The surface covered by the binder, on a formylmethionine deformylase from Coriobacteriales, consisted of strands and adjoining loops, with helical residues alongside. It offered charged side chains, accessible backbone and some nonpolar patches. The binder was a nanobody of 115 residues, numbered here sequentially along its chain. All structures and binding outcomes were computed by modelling, and none was measured at the bench.

Target sequence: MVCDLVKDRAELTKAAQPATAEDSAVAQDVEDTLASLDDASCLAANQIGYPKAIGAYRDNRGRIHVLFNPAITSKMQPFKTQEGCLTKDEPSRVTRYRRIRVSYDALEAGKLVHHEKAFGDWYAEMVQHIVDHIAGAYV

Starting nanobody: QVQLVESGGGLVQAGGSLRLSCAASGFTVSDYWMAWYRQAPGKEREWVAAIGPFGIETKYADSVKGRFTISRDNAKNTVYLQMNSLKPEDTAVYYCYVLLGDDYWGQGTQVTVSA

Co-folded model of the target and the binder:
């Protein structure tokens, strides 16, 4: 289901709870909502009102990848930049890392399956933005 | 070497229009969020508008929504701020801004809106 975006800072700054396979409906709402937003590259569940550790990003072929419980396990090559966000007017000043490794789960045949993957450049920035929302950072 | 050069400021009567330009060199404007800020005498610098990388996503401060339009011309590596329905409270020095490792500001261009 496509959901409305949450813009309330108090709601956006609450840290999300861990997600389980029982949160598959939340993951579907995140995916459907991101798919409906032509100019958006990523979305976290709390931006649509669910305080769960779920986010999604769009790849360069338009496919959407849903991450459960993403955590950054290593990071290199910091740089400072501004990032805009769907749920905040003024772009945020952030430090991002050009190379990261991320631990996460993916929903496969009704079960969460663990993955670890390296992300670079634009995708690294998107995953870091998702992890910030999950942690309750106002970005 | 990163440089931002603003132009297009001037004196205009209330209700008038101006178009500001920010010519950038040393980086590609479509790779980063670019922003306009302004500073009135005796006030803190405030954010006005921003335009995102790769796409056409734009954001505006509430005080300028519906009156100002940020845009860019990637071929000229230039960002614009079209200012319509100008008010005396829009009087300020306008600055182009990018954050890429460090903060980079232009020299600013004066906009004065007379009653």
């Amino acid at each position: 289901m496509v959901c409305d975006l949450v813009k309330d800072r108090a709601e956006l700054t609450k840290a999300a709870q861990p997600a389980t396979a029982e949160d598959s409906a939340v993951a579907q709402d995140v995916e459907d909502t991101l798919a409906s937003l032509d100019d958006a590259s990523c979305l976290a569940a709390n931006q649509i009102g669910y305080p769960k550790a779920i986010g999604a990003y769009r790849d360069n072929r338009g496919r959407i990848h849903v991450l459960f419980n993403p955590a950054i396990t290593s990071k290199m090559q910091p740089f400072k930049t501004q990032e805009g966000c769907l749920t905040k007017d003024e772009p945020s000043r952030v430090t991002r890392y050009r190379r990261i490794r991320v631990s996460y789960d993916a929903l496969e045949a009704g079960k969460l399956v663990h993955h670890e993957k390296a992300f670079g450049d634009w995708y690294a920035e998107m995953v870091q933005h998702i992890v910030d929302h999950i942690a309750g950072a106002y970005v | 070497q990163v440089q931002l050069v603003e132009s297009g400021g001037g004196l205009v009567q209330a209700g008038g229009s101006l178009r500001l330009s920010c010519a950038a060199s040393g980086f590609t404007v479509s790779d980063y969020w670019m922003a306009w800020y302004r500073q009135a005498p005796g006030k803190e610098r405030e954010w006005v508008a921003a335009i995102g990388p790769f796409g056409i996503e734009t954001k505006y401060a509430d005080s300028v929504k519906g009156r100002f339009t940020i845009s860019r011309d990637n071929a000229k590596n230039t960002v614009y701020l079209q200012m319509n329905s100008l008010k005396p409270e829009d009087t300020a020095v306008y600055y182009c801004y990018v954050l890429l490792g460090d903060d980079y500001w232009g020299q600013g261009t004066q906009v004065t809106v007379s009653a």

In the starting model, the nanobody's CDR3 ran along target residues K80 to Q82 and reached R93. Its framework and CDR2 met the target loop from G84 to P91, and its F54 rested against the target's helical W122. Each variant was compared with the reference, the best design up to that point.

K59→S, in CDR2, gave a large predicted loss. The lysine had lain against target G84 and D89 and hydrogen-bonded to the backbone of C85 and K88. With serine, the complex could not be modelled with confidence. A short side chain presumably could not span the distance to this loop.

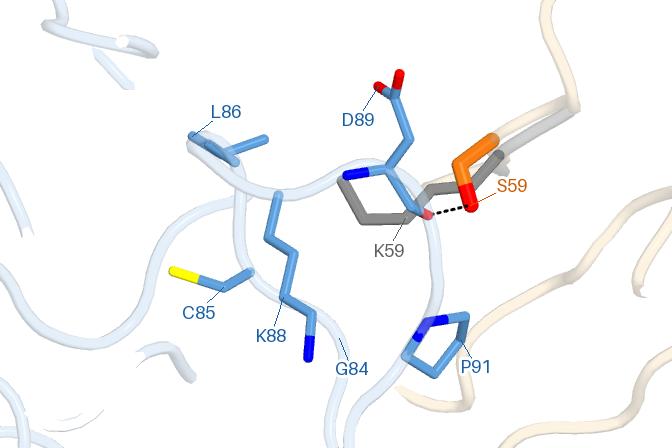
K59→S beside target G84, C85, K88 and D89, with the old side chain gray, the new one orange and target residues blue. The close-ups each come from a single predicted structure, whose polar contacts are dashed; some don't hold up in repeat predictions, and the text doesn't count them.

G101→N, in CDR3, was predicted to be advantageous and entered the reference. Glycine had offered only a backbone hydrogen bond to target K80. Asparagine kept it, added a side-chain bond to the K80 backbone and leaned against target F79. Its amide appeared well suited to a strand that presented polar backbone beside an aromatic ring.

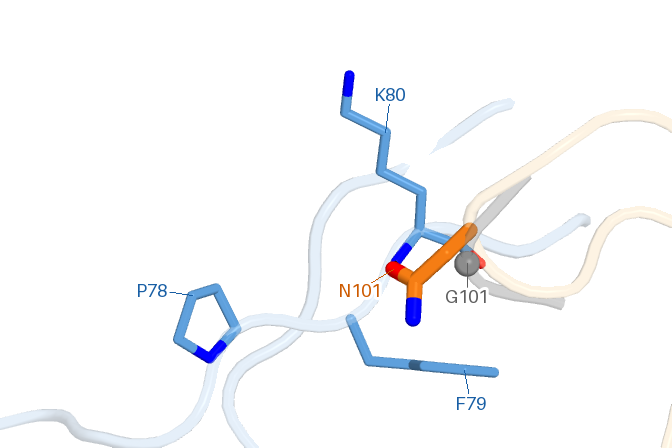
G101→N near target P78, F79 and K80.

K59→I brought a predicted loss and was discarded. Isoleucine touched target G84 and P91 but could not replace the lysine's hydrogen bonds to the loop backbone. The binder gained contacts with target A40, S41 and R98, while its Y37 lost a bond to E90 and its W33 and A50 left P91. Together with the serine result, this suggested that the site preferred a long side chain with a positive, hydrogen-donating tip.

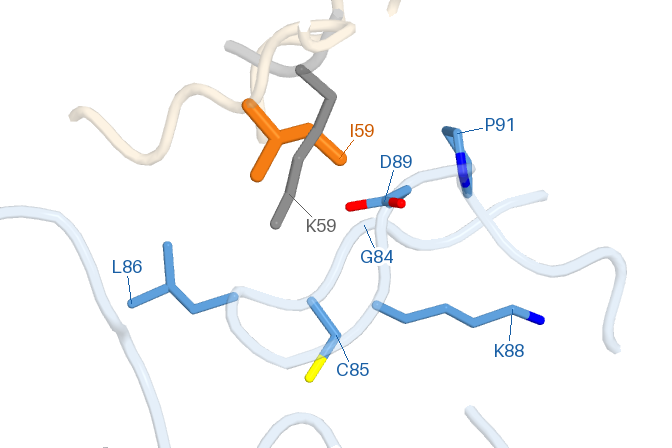
K59→I against the target loop containing G84, C85, K88 and P91.

L99→I + D103→T, both in CDR3, was predicted to be severely damaging. Leucine had nestled among target K80, T81, Q82 and R93, its backbone bonded to T81, and aspartate had formed a salt bridge with R93. The variant yielded no reliable binding arrangement. Threonine could not supply the lost charge, but the pairing left each substitution's share unknown.

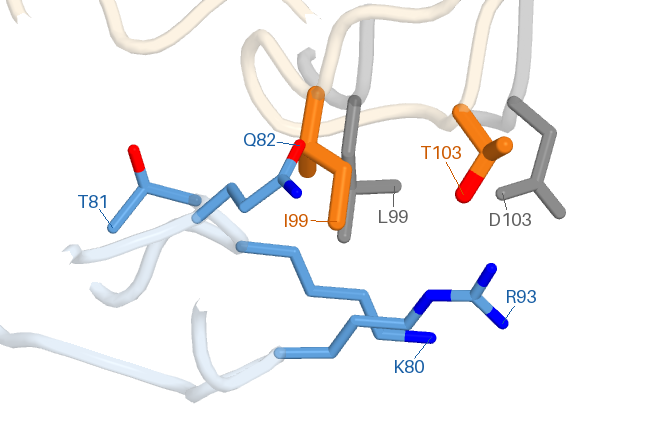
L99→I + D103→T with target K80, T81, Q82 and R93.

D31→T + G55→I produced a predicted gain, and both were carried forward. Position 31, in CDR1, had no lasting target contact before or after. In CDR2, isoleucine reached target D39 where glycine had touched nothing consistently, although binder W33 lost contact with P91 and binder K65 lost its salt bridge to D89. The added nonpolar bulk may have helped, but neither substitution was tested alone.

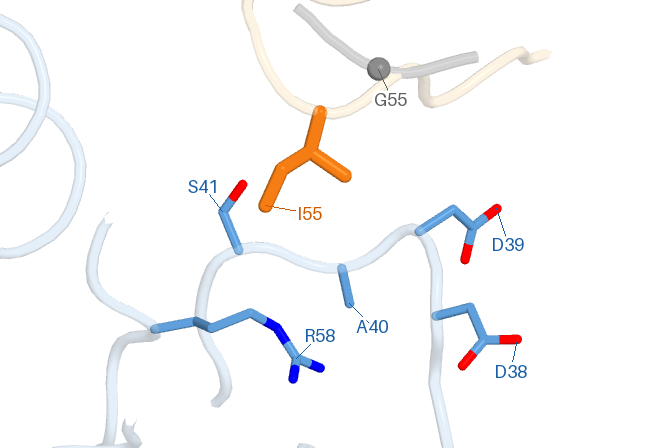
G55→I near target D39, A40 and S41.

The reference changed again with L100→I, which was predicted to be advantageous. This CDR3 residue only grazed the target, at K80 as leucine and at K80 and R98 as isoleucine. Elsewhere, binder E57 came to rest against target D39. Such marginal contacts did not explain the result well, and an effect on loop shape remained a possibility.

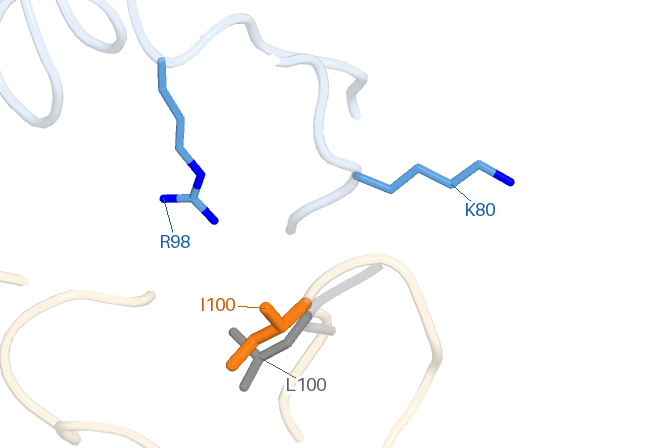
L100→I beside target K80 and R98.

W33→V, in CDR1, was a predicted gain and was retained. Tryptophan had covered target Q82, E83 and G84, whereas valine met Q82 and P91. Binder T31 now reached W122, and binder I55 formed hydrogen bonds with S41 through its backbone. Bonds from binder Y32 to R98 and from K59 to the K88 backbone disappeared. Removing the bulky ring probably let the neighbouring loops settle more snugly onto the target.

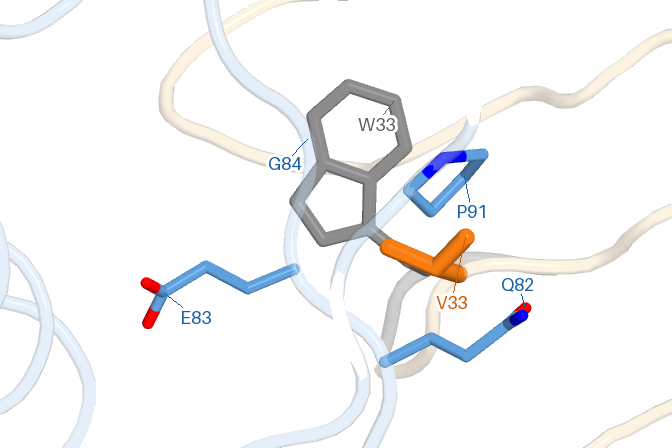
W33→V among target Q82, E83, G84 and P91.

L99→F was predicted to be damaging, so leucine stayed. Phenylalanine kept the same target neighbours, K80, T81, Q82 and R93, and the backbone bond to T81. Binder V33 gained contact with E83, while K59 lost its bond to the C85 backbone. The larger ring may have shifted the binder, though the local contacts showed no clear cause.

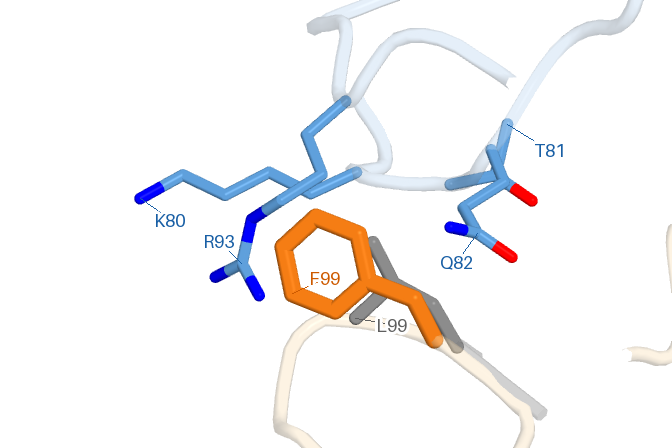
L99→F surrounded by target K80, T81, Q82 and R93.

For Y97→F + L99→I, the result was a predicted loss. Phenylalanine at this CDR3 position still lay against target Q82 but lacked the hydroxyl that had bonded to R93. Isoleucine kept the leucine's neighbours without the backbone bond to T81. Binder T31 also left W122, and a bond to Q82 from Y37 gave way to one from the V33 backbone. Either substitution could have contributed, and neither was kept.

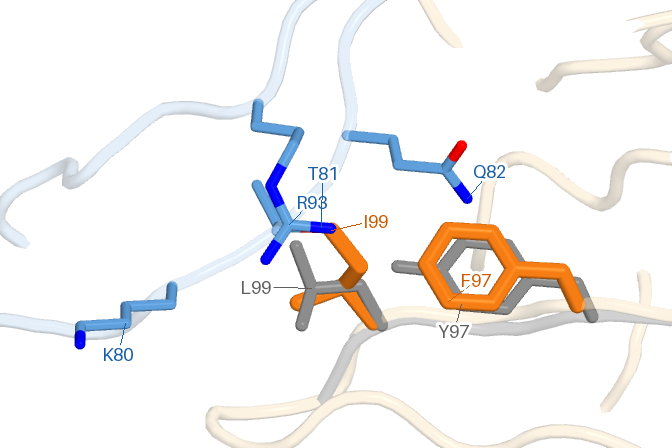
Y97→F + L99→I facing target T81, Q82 and R93.

The reversion N101→G was predicted to be damaging. The backbone pairing with target K80 survived, but the side-chain hydrogen bond and the contact with F79 vanished. Asparagine thus kept its advantage over glycine even after the intervening substitutions.

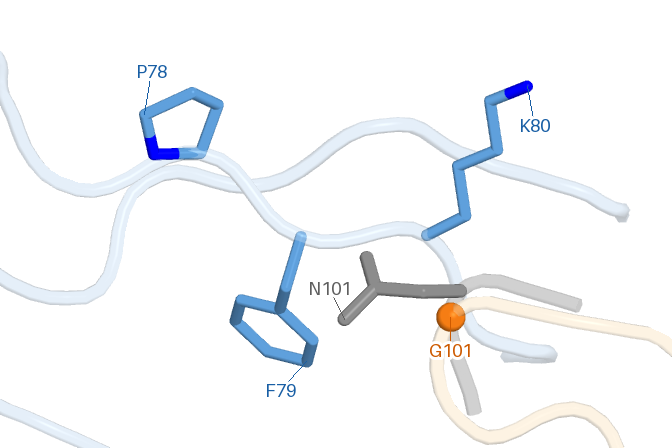
N101→G alongside target P78, F79 and K80.

Y32→N + F54→H was predicted to be tolerated, with no clear change, and the reference stood. In CDR1, tyrosine had only brushed target T81 and R98, and asparagine made no persistent contact. In CDR2, histidine lay against target W122 as phenylalanine had. Elsewhere the binder gained contacts with R93, while T31 left W122 and K59 lost its bond to the C85 backbone. Neither original ring seemed indispensable, although opposing effects could have cancelled.

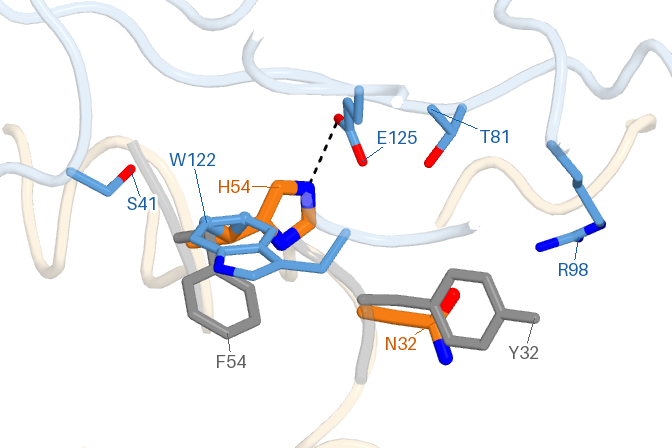
Y32→N + F54→H with target T81, R98 and W122.

On its own, L99→I caused a large predicted loss. Isoleucine again touched target K80, T81, Q82 and R93 while losing the backbone bond to T81. Binder Y37 lost its bond to Q82, and new backbone bonds from binder V33 and F54 did not compensate. Isoleucine branches closer to the backbone than leucine, which may have disturbed the pairing with the target strand. The contacts did not explain why the loss had been milder alongside Y97→F.

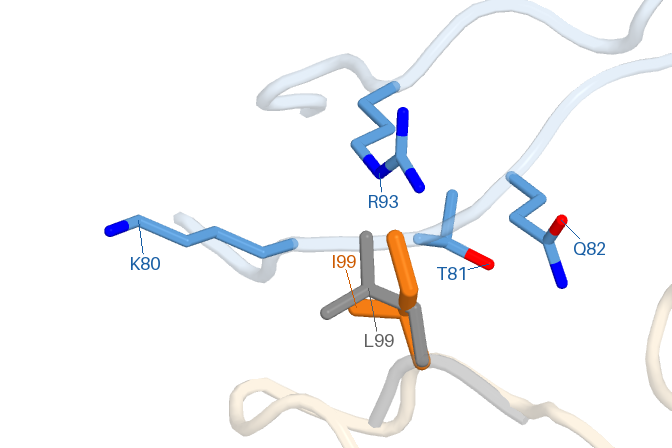
L99→I next to target K80, T81, Q82 and R93.

I100→T led to a predicted loss and was set aside. Both residues merely skimmed target K80, but other contacts shifted: binder T31 left W122, I55 left E83, and Y37 exchanged Q82 for R93. Since isoleucine had outperformed both leucine and threonine, the position may have favored a side chain both nonpolar and branched near the backbone, acting indirectly through the loop.

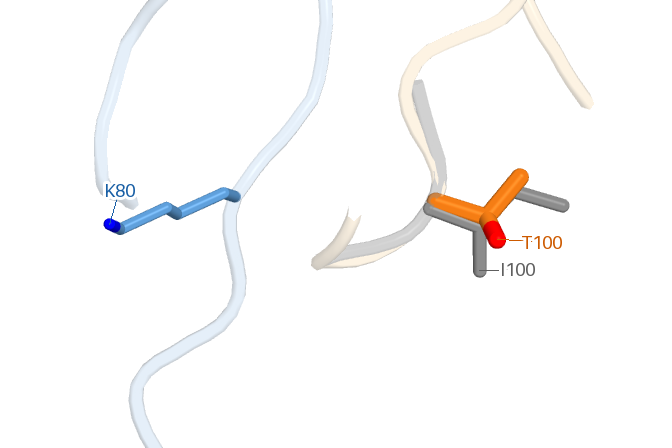
I100→T near target K80.

N101→S was predicted to be strongly damaging. Serine preserved the hydrogen bonds to target K80 but lost the contact with F79. Binder D103 also lost its salt bridge to R93, although Y37 and Y97 made new contacts with that arginine. Hydrogen bonding to K80 was therefore apparently insufficient, as both smaller replacements missed F79. The broken salt bridge might explain why serine fared worse than glycine.

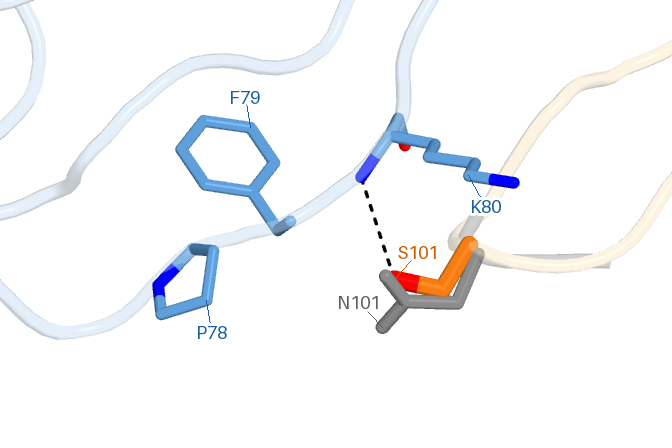
N101→S beside target P78, F79 and K80.

F54→I yielded a predicted gain and became part of the reference. Phenylalanine had contacted only target W122, while isoleucine also reached the helical residues E125 and M126. Binder I56 gained contact with A40, although I55 left G84 and K59 lost contacts with C85 and L86. A compact, branched side chain seemed to fit this helical surface better than the flat rings of phenylalanine or histidine, which had reached W122 alone.

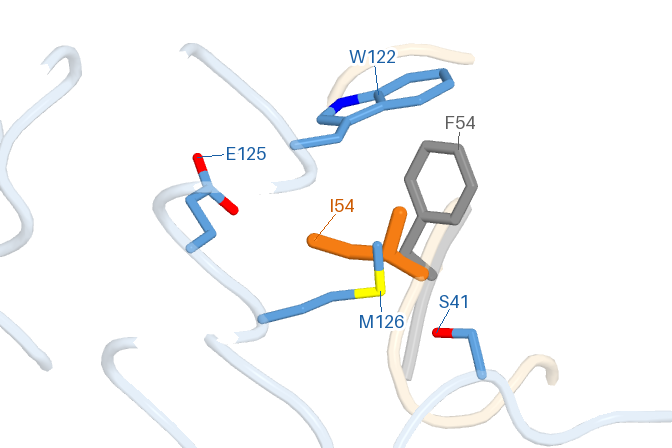
F54→I against target W122, E125 and M126.

I55→L was predicted to be damaging, and isoleucine remained. Leucine still touched target E83 and H129 but lost the contact with C42 and the hydrogen bonds to S41. Binder I54 withdrew from E125, I56 left D39 and A40, and E57 approached the like-charged D39. Isoleucine's shape probably helped hold this stretch of CDR2 against the target.

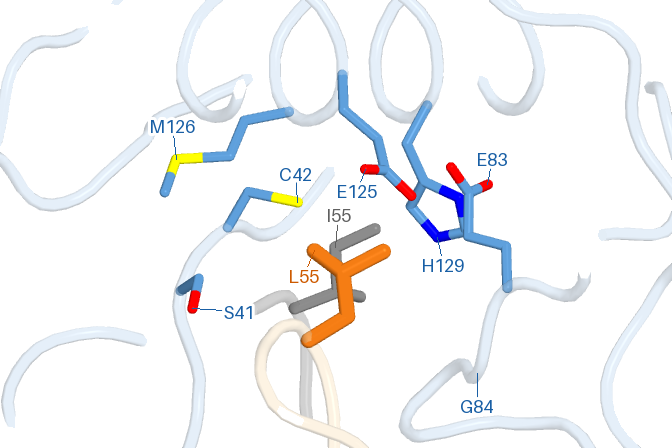
I55→L among target S41, C42, E83 and H129.

The best design overall carried D31→T + W33→V + F54→I + G55→I + L100→I + G101→N. Its interface was modelled with confidence, and it showed a large predicted gain over the start.

Final nanobody: QVQLVESGGGLVQAGGSLRLSCAASGFTVSTYVMAWYRQAPGKEREWVAAIGPIIIETKYADSVKGRFTISRDNAKNTVYLQMNSLKPEDTAVYYCYVLINDDYWGQGTQVTVSA

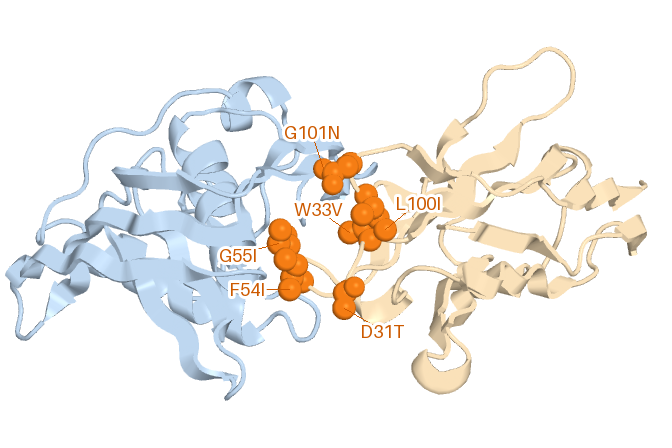
The final complex, with the target pale blue, the binder pale orange and the side chains that differ from the start as orange spheres.

Taken together, the predictions favored a binder that combined backbone hydrogen bonding with closely fitted side chains. In CDR3, they favored leucine at 99, its backbone bonded to target T81, and asparagine at 101, bonding to K80 while touching F79. Isoleucine was preferred at 100 despite little direct contact. Binder Y97 and D103 supplied a hydroxyl and a negative charge to target R93, though neither was varied alone.

In CDR2, the predictions favored isoleucine at 54 against target W122, E125 and M126, and at 55 against C42, E83 and H129, with its backbone paired to S41. Position 59 did best with lysine, which in the final model bonded to the target's L86 backbone and formed a salt bridge with D89. In CDR1, a small valine at 33 suited target Q82 and P91, with the unvaried framework residues Y37 and W47 contacting the surface nearby.

The predictions argued against serine or isoleucine at binder position 59, tryptophan at 33, glycine or serine at 101, threonine at 100 and phenylalanine at 99. They also warned against treating leucine and isoleucine as interchangeable, since this target favored leucine at 99 but isoleucine at 55 and 100.